# Mutating a minibinder against a DUF2147 protein

The target is a DUF2147 domain-containing protein from Flavobacteriales: MLRKTFIFIFYFSIFTLHAQVKADDILGNWTTVENSVSVKVYRLNNEYRAKVTWFDERLGSGKPMNLRHDTQNLDPELRKRKVIGMEILEGLKFNPATSSWENGTIYDGSSGRYWDSSVTLNKDGTLKVRGYWKVKWIGKSLIFRRVNPGTFKKL

The starting binder is a helical protein of 67 residues: DDENPTPEELLKLAREAFEFLKEMGQIEAAVEVYEQFRDRIEENKDPETVAYLLERLDEIYREIFGQ

This is the structural model for those sequences.
Amino acid sequence: MLRKTFIFIFYFSIFTLHAQVKADDILGNWTTVENSVSVKVYRLNNEYRAKVTWFDERLGSGKPMNLRHDTQNLDPELRKRKVIGMEILEGLKFNPATSSWENGTIYDGSSGRYWDSSVTLNKDGTLKVRGYWKVKWIGKSLIFRRVNPGTFKKL
Amino acid sequence: DDENPTPEELLKLAREAFEFLKEMGQIEAAVEVYEQFRDRIEENKDPETVAYLLERLDEIYREIFGQ
């Protein structure tokens, strides 16, 4: 009886002793591994969110990034917003049981649609942002690497 | 690695996903989602079940996108 209790407690302690990812570990500046889009992940109240800070001007229309707007948005009022500064991740909440940020939404500017979203931080320090429909295995992921603020402005 | 839909549930979900993506005009996403269903089906250990489900999946996809 007592030996079985120790084994269970020790096993549970081993799982808790592995350094768990902390909720604030995703804060900061990130860019896609293909260097197409950069975002700033920030916390507002008890939610994690992200806004666009840079994108490759050579993609799409070729206009300077400060002149590009969210023209595919289904809401006419949101079509006026600039791509720089727009929110693309919203509503994420950290779940310590899964070590992930769950139940958010991601905005796809090319379709004007929102998808369900979850986020995980990989052991190599990259950020996996998943957009999905109904169940997580139906969807698409973006991989980001951490960067310093303003890394791409000087190019 | 958590929930495993039955073959019937999986095919129903595939139809719903393809209909939604067609309605949204997202043909490129539909191709990606089709491949994800193929990958999920191919995880089944019974080759006869895999062959059956892949054929049903292809029929659903053609019905919705291929005319």

The target site comprises strand residues R113, W115, R130, G139 and K140, and loop residues S111 and W133 through I138. It mixes tryptophan rings with positively charged side chains. Below, residues numbered above 100 belong to the target, and all others to the binder.

All structures here are computed, so every effect on binding is a prediction rather than a measurement. Each design is compared with its parent, the best design so far. The first parent, the starting binder, has no reliable placement on the target.

## Design 1: E16F and R40W

Aromatic rings replace charged residues in helices 1 and 2, whose original contacts are unknown. Predicted binding is diminished. The binder still finds no clear position, suggesting that added aromatic surface is not enough, even at a tryptophan-rich site.

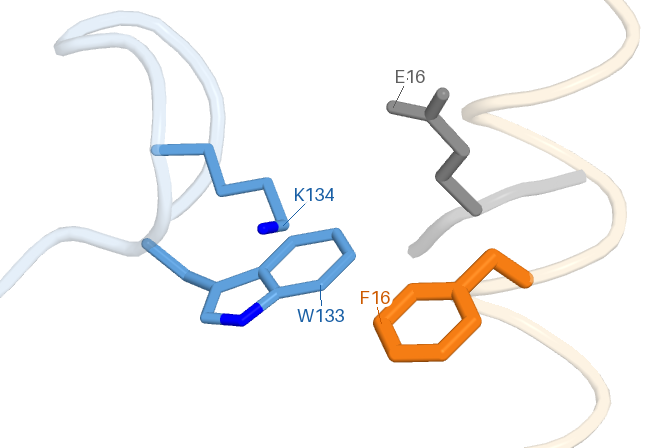
E16F near target W133 and K134, with the old side chain gray, the new one orange and target residues blue. Dashes in these pictures mark polar contacts in a single prediction; the description keeps to bonds found in a majority of the models.

## Design 2: L13I and E16Y

Both mutations fall in helix 1, again with no known contacts to lose. This pair appears to disfavor binding in the model. Placement remains uncertain, so contacts cannot explain the result.

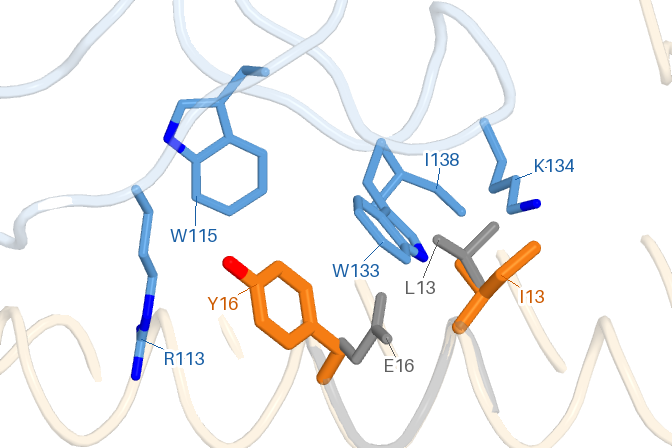
L13I and E16Y near target W133, K134 and I138, with the parent laid onto the new pose.

## Design 3: E32L and R40H

Two charged residues of helix 2, with no established partners, become leucine and histidine. With these mutations, binding is predicted to go up. A defined complex emerges, with L32 against K140 and H40 against W137. Leucine plausibly suits the hydrocarbon stem of lysine, and histidine the tryptophan ring, though neither mutation is tested alone. This design becomes the parent.

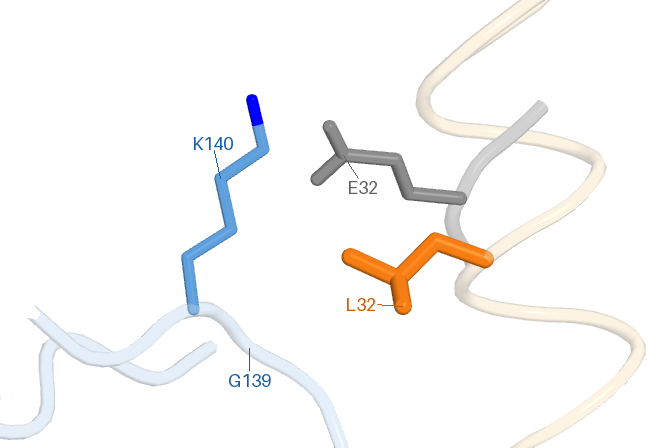
E32L near target G139 and K140.

## Design 4: A17F, M24A and H40Y

In the parent, A17 and M24 of helix 1 touch W133 and R113 respectively, and H40 touches W137. The mutant's predicted binding is greatly diminished. Its position becomes uncertain, perhaps partly because phenylalanine cannot fit where alanine meets W133.

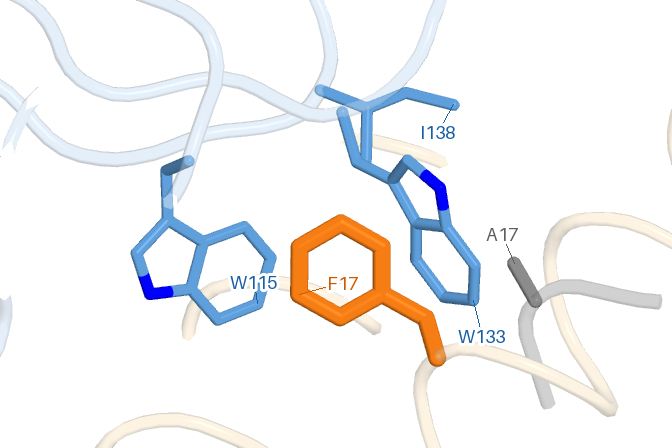
A17F near target W115, W133 and I138.

## Design 5: L10I and F37W

L10 in helix 1 rests on W137, while F37 in helix 2 touches W137 and I138. Together, the mutations appear to strongly disfavor binding in the model. No dependable complex remains. Both keep their hydrophobic character, so shape probably matters here.

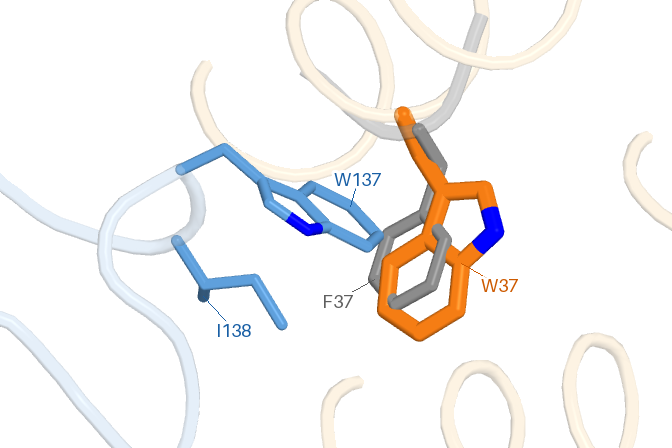
F37W near target W137 and I138, overlaid on the parent's pose.

## Design 6: E16S and A17L

E16 forms a salt bridge with K134, beside the contact between A17 and W133. If both are replaced, binding is expected to go down sharply. The binder loses its defined position. Serine cannot supply the charge, and leucine may crowd W133.

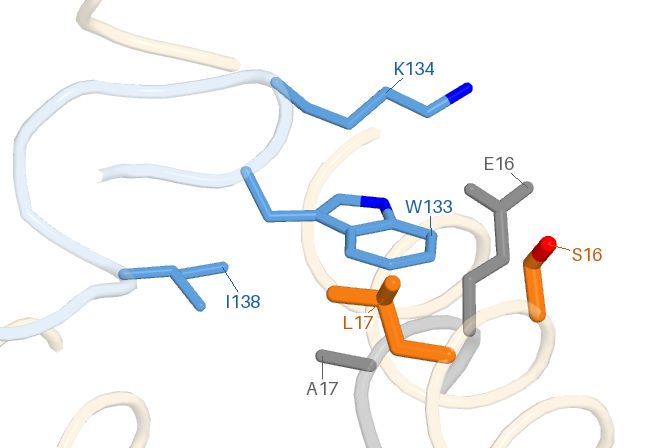
E16S and A17L near target W133, K134 and I138.

## Design 7: M24Q and Q36P

M24 lies against R113. Q36, in helix 2, touches W137 and hydrogen-bonds to the backbone of G139. Predicted binding of the mutant is greatly diminished, and its placement is unreliable. Proline is a likely cause, since it cannot make that hydrogen bond and tends to break helices.

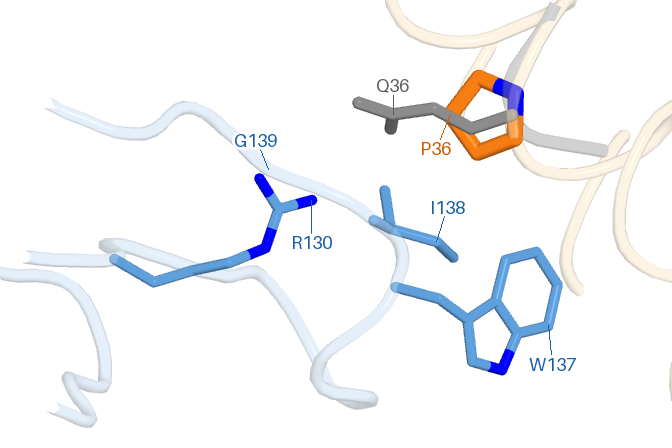
Q36P near target W137 and G139, overlaid on the parent's pose.

## Design 8: M24K and Q36P

Proline again replaces the partner of G139, while lysine replaces the methionine beside R113. This pair appears to strongly disfavor modeled binding. No clear complex forms. The shared proline is again suspect, and lysine may also repel R113.

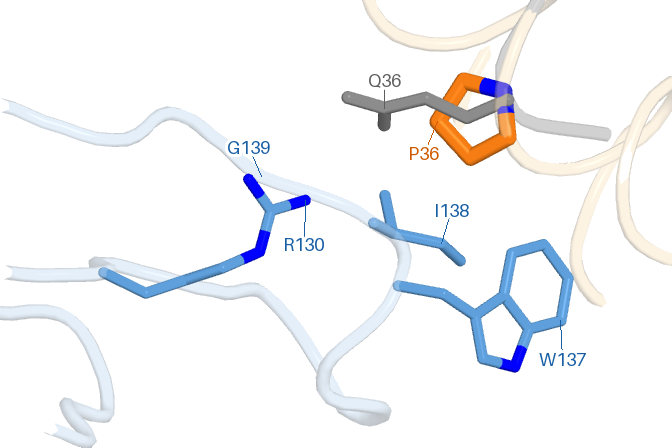
Q36P superimposed on the parent's pose, near target R130, W137, I138 and G139.

## Design 9: Q26L and H40Y

Q26, in the loop between helices 1 and 2, has no steady partner, whereas H40 touches W137. With both changed, binding is predicted to go down. The binder cannot be placed reliably. Tyrosine may be too large for position 40, but this pair does not separate the two effects.

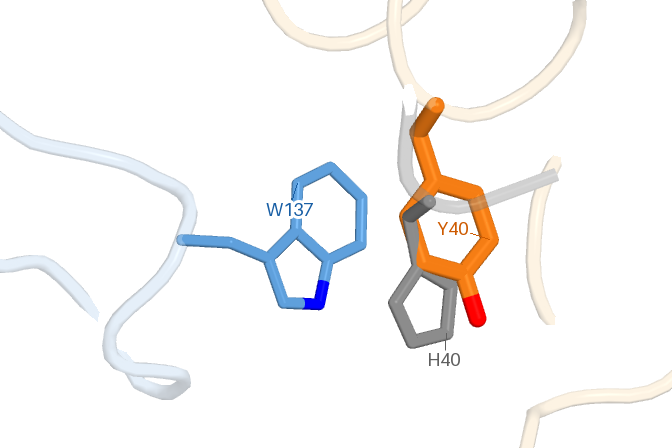
H40Y near target W137.

## Design 10: L10Y, L13E and F37M

L10 contacts W137, L13 contacts W133 and I138, and F37 contacts W137 and I138. The triple mutant's predicted binding is diminished, with no settled orientation. Burying a glutamate among nonpolar groups is one probable cost.

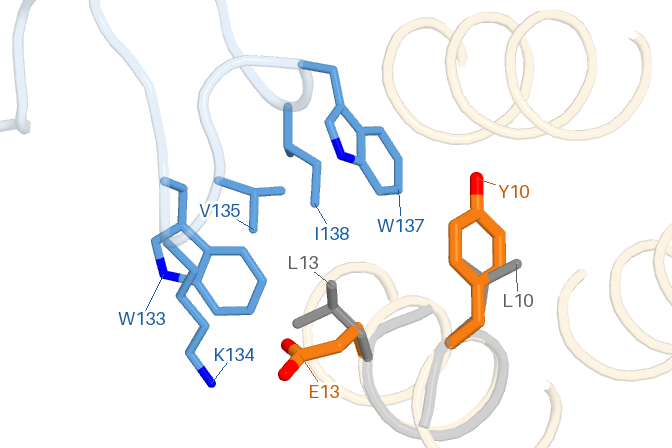
L10Y and L13E near target W133, W137 and I138, overlaid on the parent's pose.

## Design 11: M24D and L32D

Aspartates replace the residues lying against R113 and K140. Taken as a pair, they appear binding-neutral in the model. D24 forms a salt bridge with R113, but D32 has no lasting contact. Elsewhere P5 reaches W137, while F20 leaves W133 and Q36 leaves W137. The gains may simply offset the lost packing, and the parent stays.

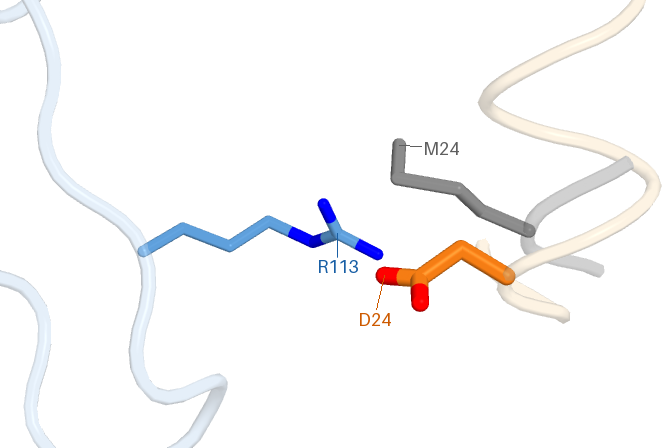
M24D near target R113.

## Design 12: L10T and L13Y

Between them, these leucines cover W133, W137 and I138. If both mutations are applied, predicted binding goes down steeply. The complex becomes ill defined, possibly because threonine offers too little nonpolar surface and tyrosine too much bulk.

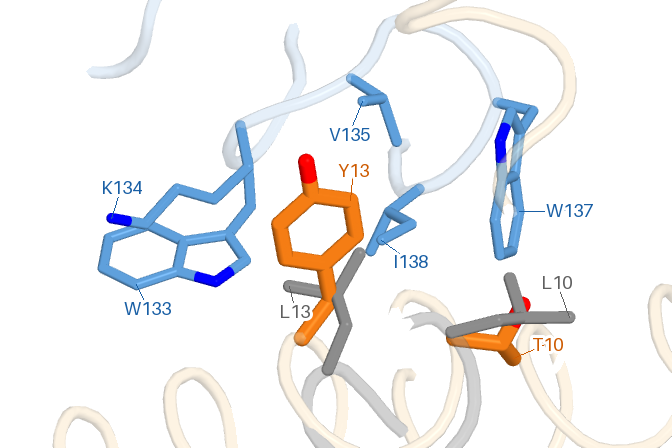
L10T and L13Y near target W133, W137 and I138.

## Design 13: Q26L and H40F

The unengaged Q26 again becomes leucine, while phenylalanine replaces the histidine on W137. Predicted binding is greatly diminished, and no trustworthy pose remains. Tryptophan, tyrosine and phenylalanine at position 40 have all accompanied losses, suggesting a preference for the smaller, polar ring.

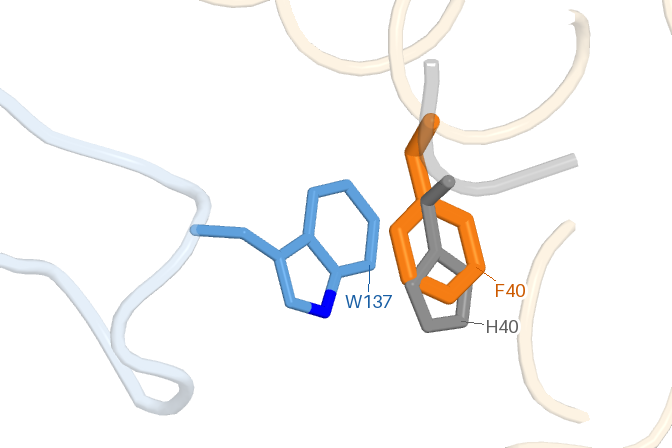
H40F near target W137.

## Design 14: V33Y and Q36F

In helix 2, V33 touches I138, and Q36 contacts W137 and the G139 backbone. Together, these mutations appear to strongly disfavor computed binding. The binder's position is unresolved. The rings may overfill the interface, and phenylalanine cannot keep the side-chain hydrogen bond.

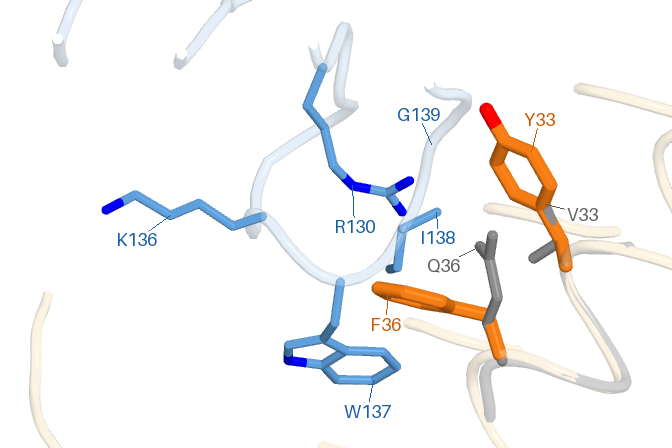
V33Y and Q36F near target W137, I138 and G139, overlaid on the parent's pose.

## Design 15: D2E, M24H and Q26L

Loop residues D2 and Q26 lack steady contacts, and M24 rests on R113. With all three changed, binding is predicted to go up substantially. H24 both touches and hydrogen-bonds to R113, L26 lies against W115, and L13 gains contact with W137. E2 remains unengaged.

The gain probably comes from covering W115 and adding a polar bond to R113, although the contributions are not isolated. The presence of Q26L here also points to position 40 as the problem in designs 9 and 13. This design becomes the parent.

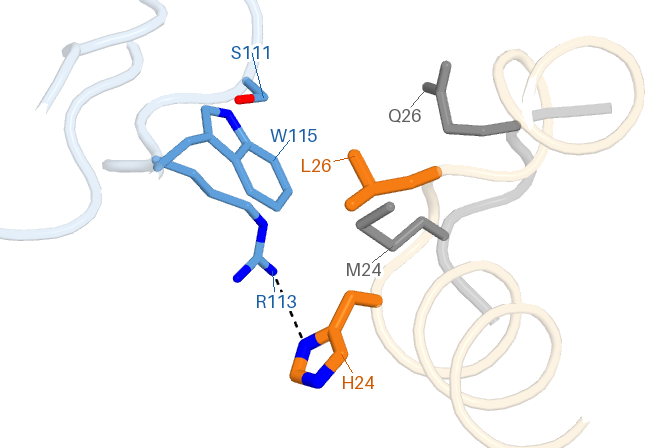
M24H and Q26L near target S111, R113 and W115.

## Design 16: Q36N and E43K

In the new parent, Q36 touches I138 and bonds to the G139 backbone. E43, farther along helix 2, has no steady partner. The mutant's predicted binding is enhanced. N36 keeps both interactions and adds W137, while K43 remains free of stable contacts. W137 also gains a backbone hydrogen bond with E3 and packing from P5, but loses L10.

The shorter amide may let the target loop settle closer, though an indirect effect of K43 cannot be excluded. Both mutations are carried forward.

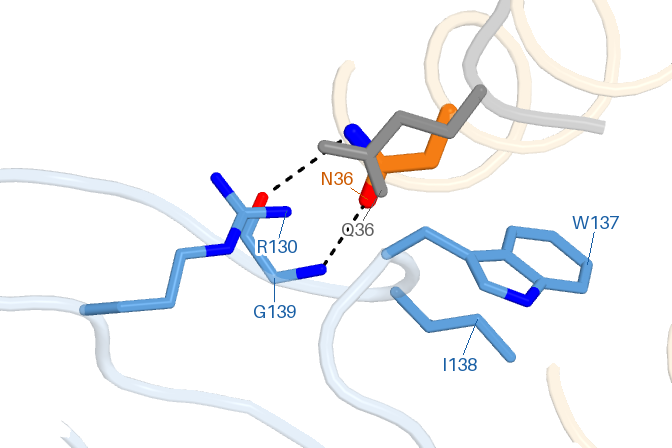
Q36N near target W137, I138 and G139.

## Design 17: E2M, E3L and E16K

E2 only grazes V135 and W137, E3 has a backbone hydrogen bond with W137, and E16 pairs with K134. As a set, the mutations appear to disfavor modeled binding. M2 and L3 merely brush V135 and W137, and K16 scarcely reaches W133. L10 replaces P5 against W137. Losing the salt bridge and the hydrogen bond probably explains the decline, and the parent stays.

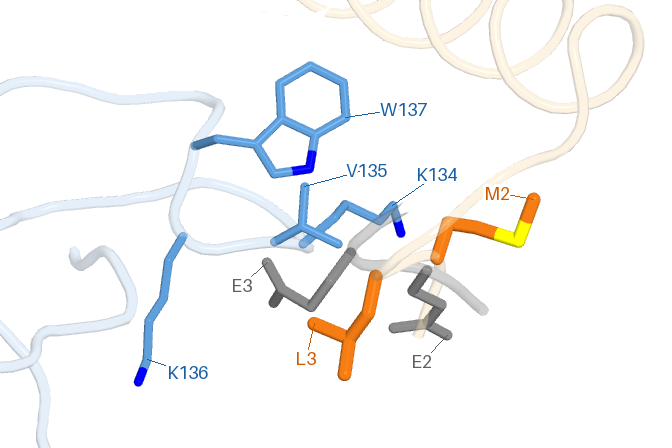
E2M and E3L near target V135 and W137.

## The final design and what the target wants

The best is design 16, which carries D2E, M24H, Q26L, E32L, Q36N, R40H and E43K. It has a confidently modeled interface and is predicted to bind far better than the start.

Its sequence is: DEENPTPEELLKLAREAFEFLKEHGLIEAAVLVYENFRDHIEKNKDPETVAYLLERLDEIYREIFGQ

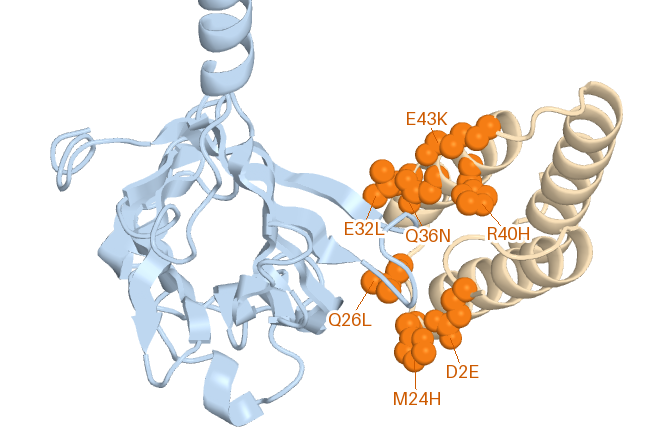
The final complex, with the target pale blue, the binder pale orange and side chains that differ from the start as orange spheres.

The predictions favor a closely fitted nonpolar surface around target W133, W137 and I138. The binder supplies it with P5, L13, a small A17, F20, V33 and F37, with a compact histidine at position 40. F20 and L26 extend the cover to W115, while H24 and L26 meet R113, and L32 meets K140.

They also favor a few well-placed polar groups: an acid at position 16 for K134, a short amide at 36 for the G139 backbone, and a backbone hydrogen bond between position 3 and W137.

They argue against larger side chains at 17, 33, 37 and 40, charge or bulk at 13, proline or an aromatic ring at 36, and loss of the acid at 16. Because the mutations come in groups, each of these single-position preferences remains an inference.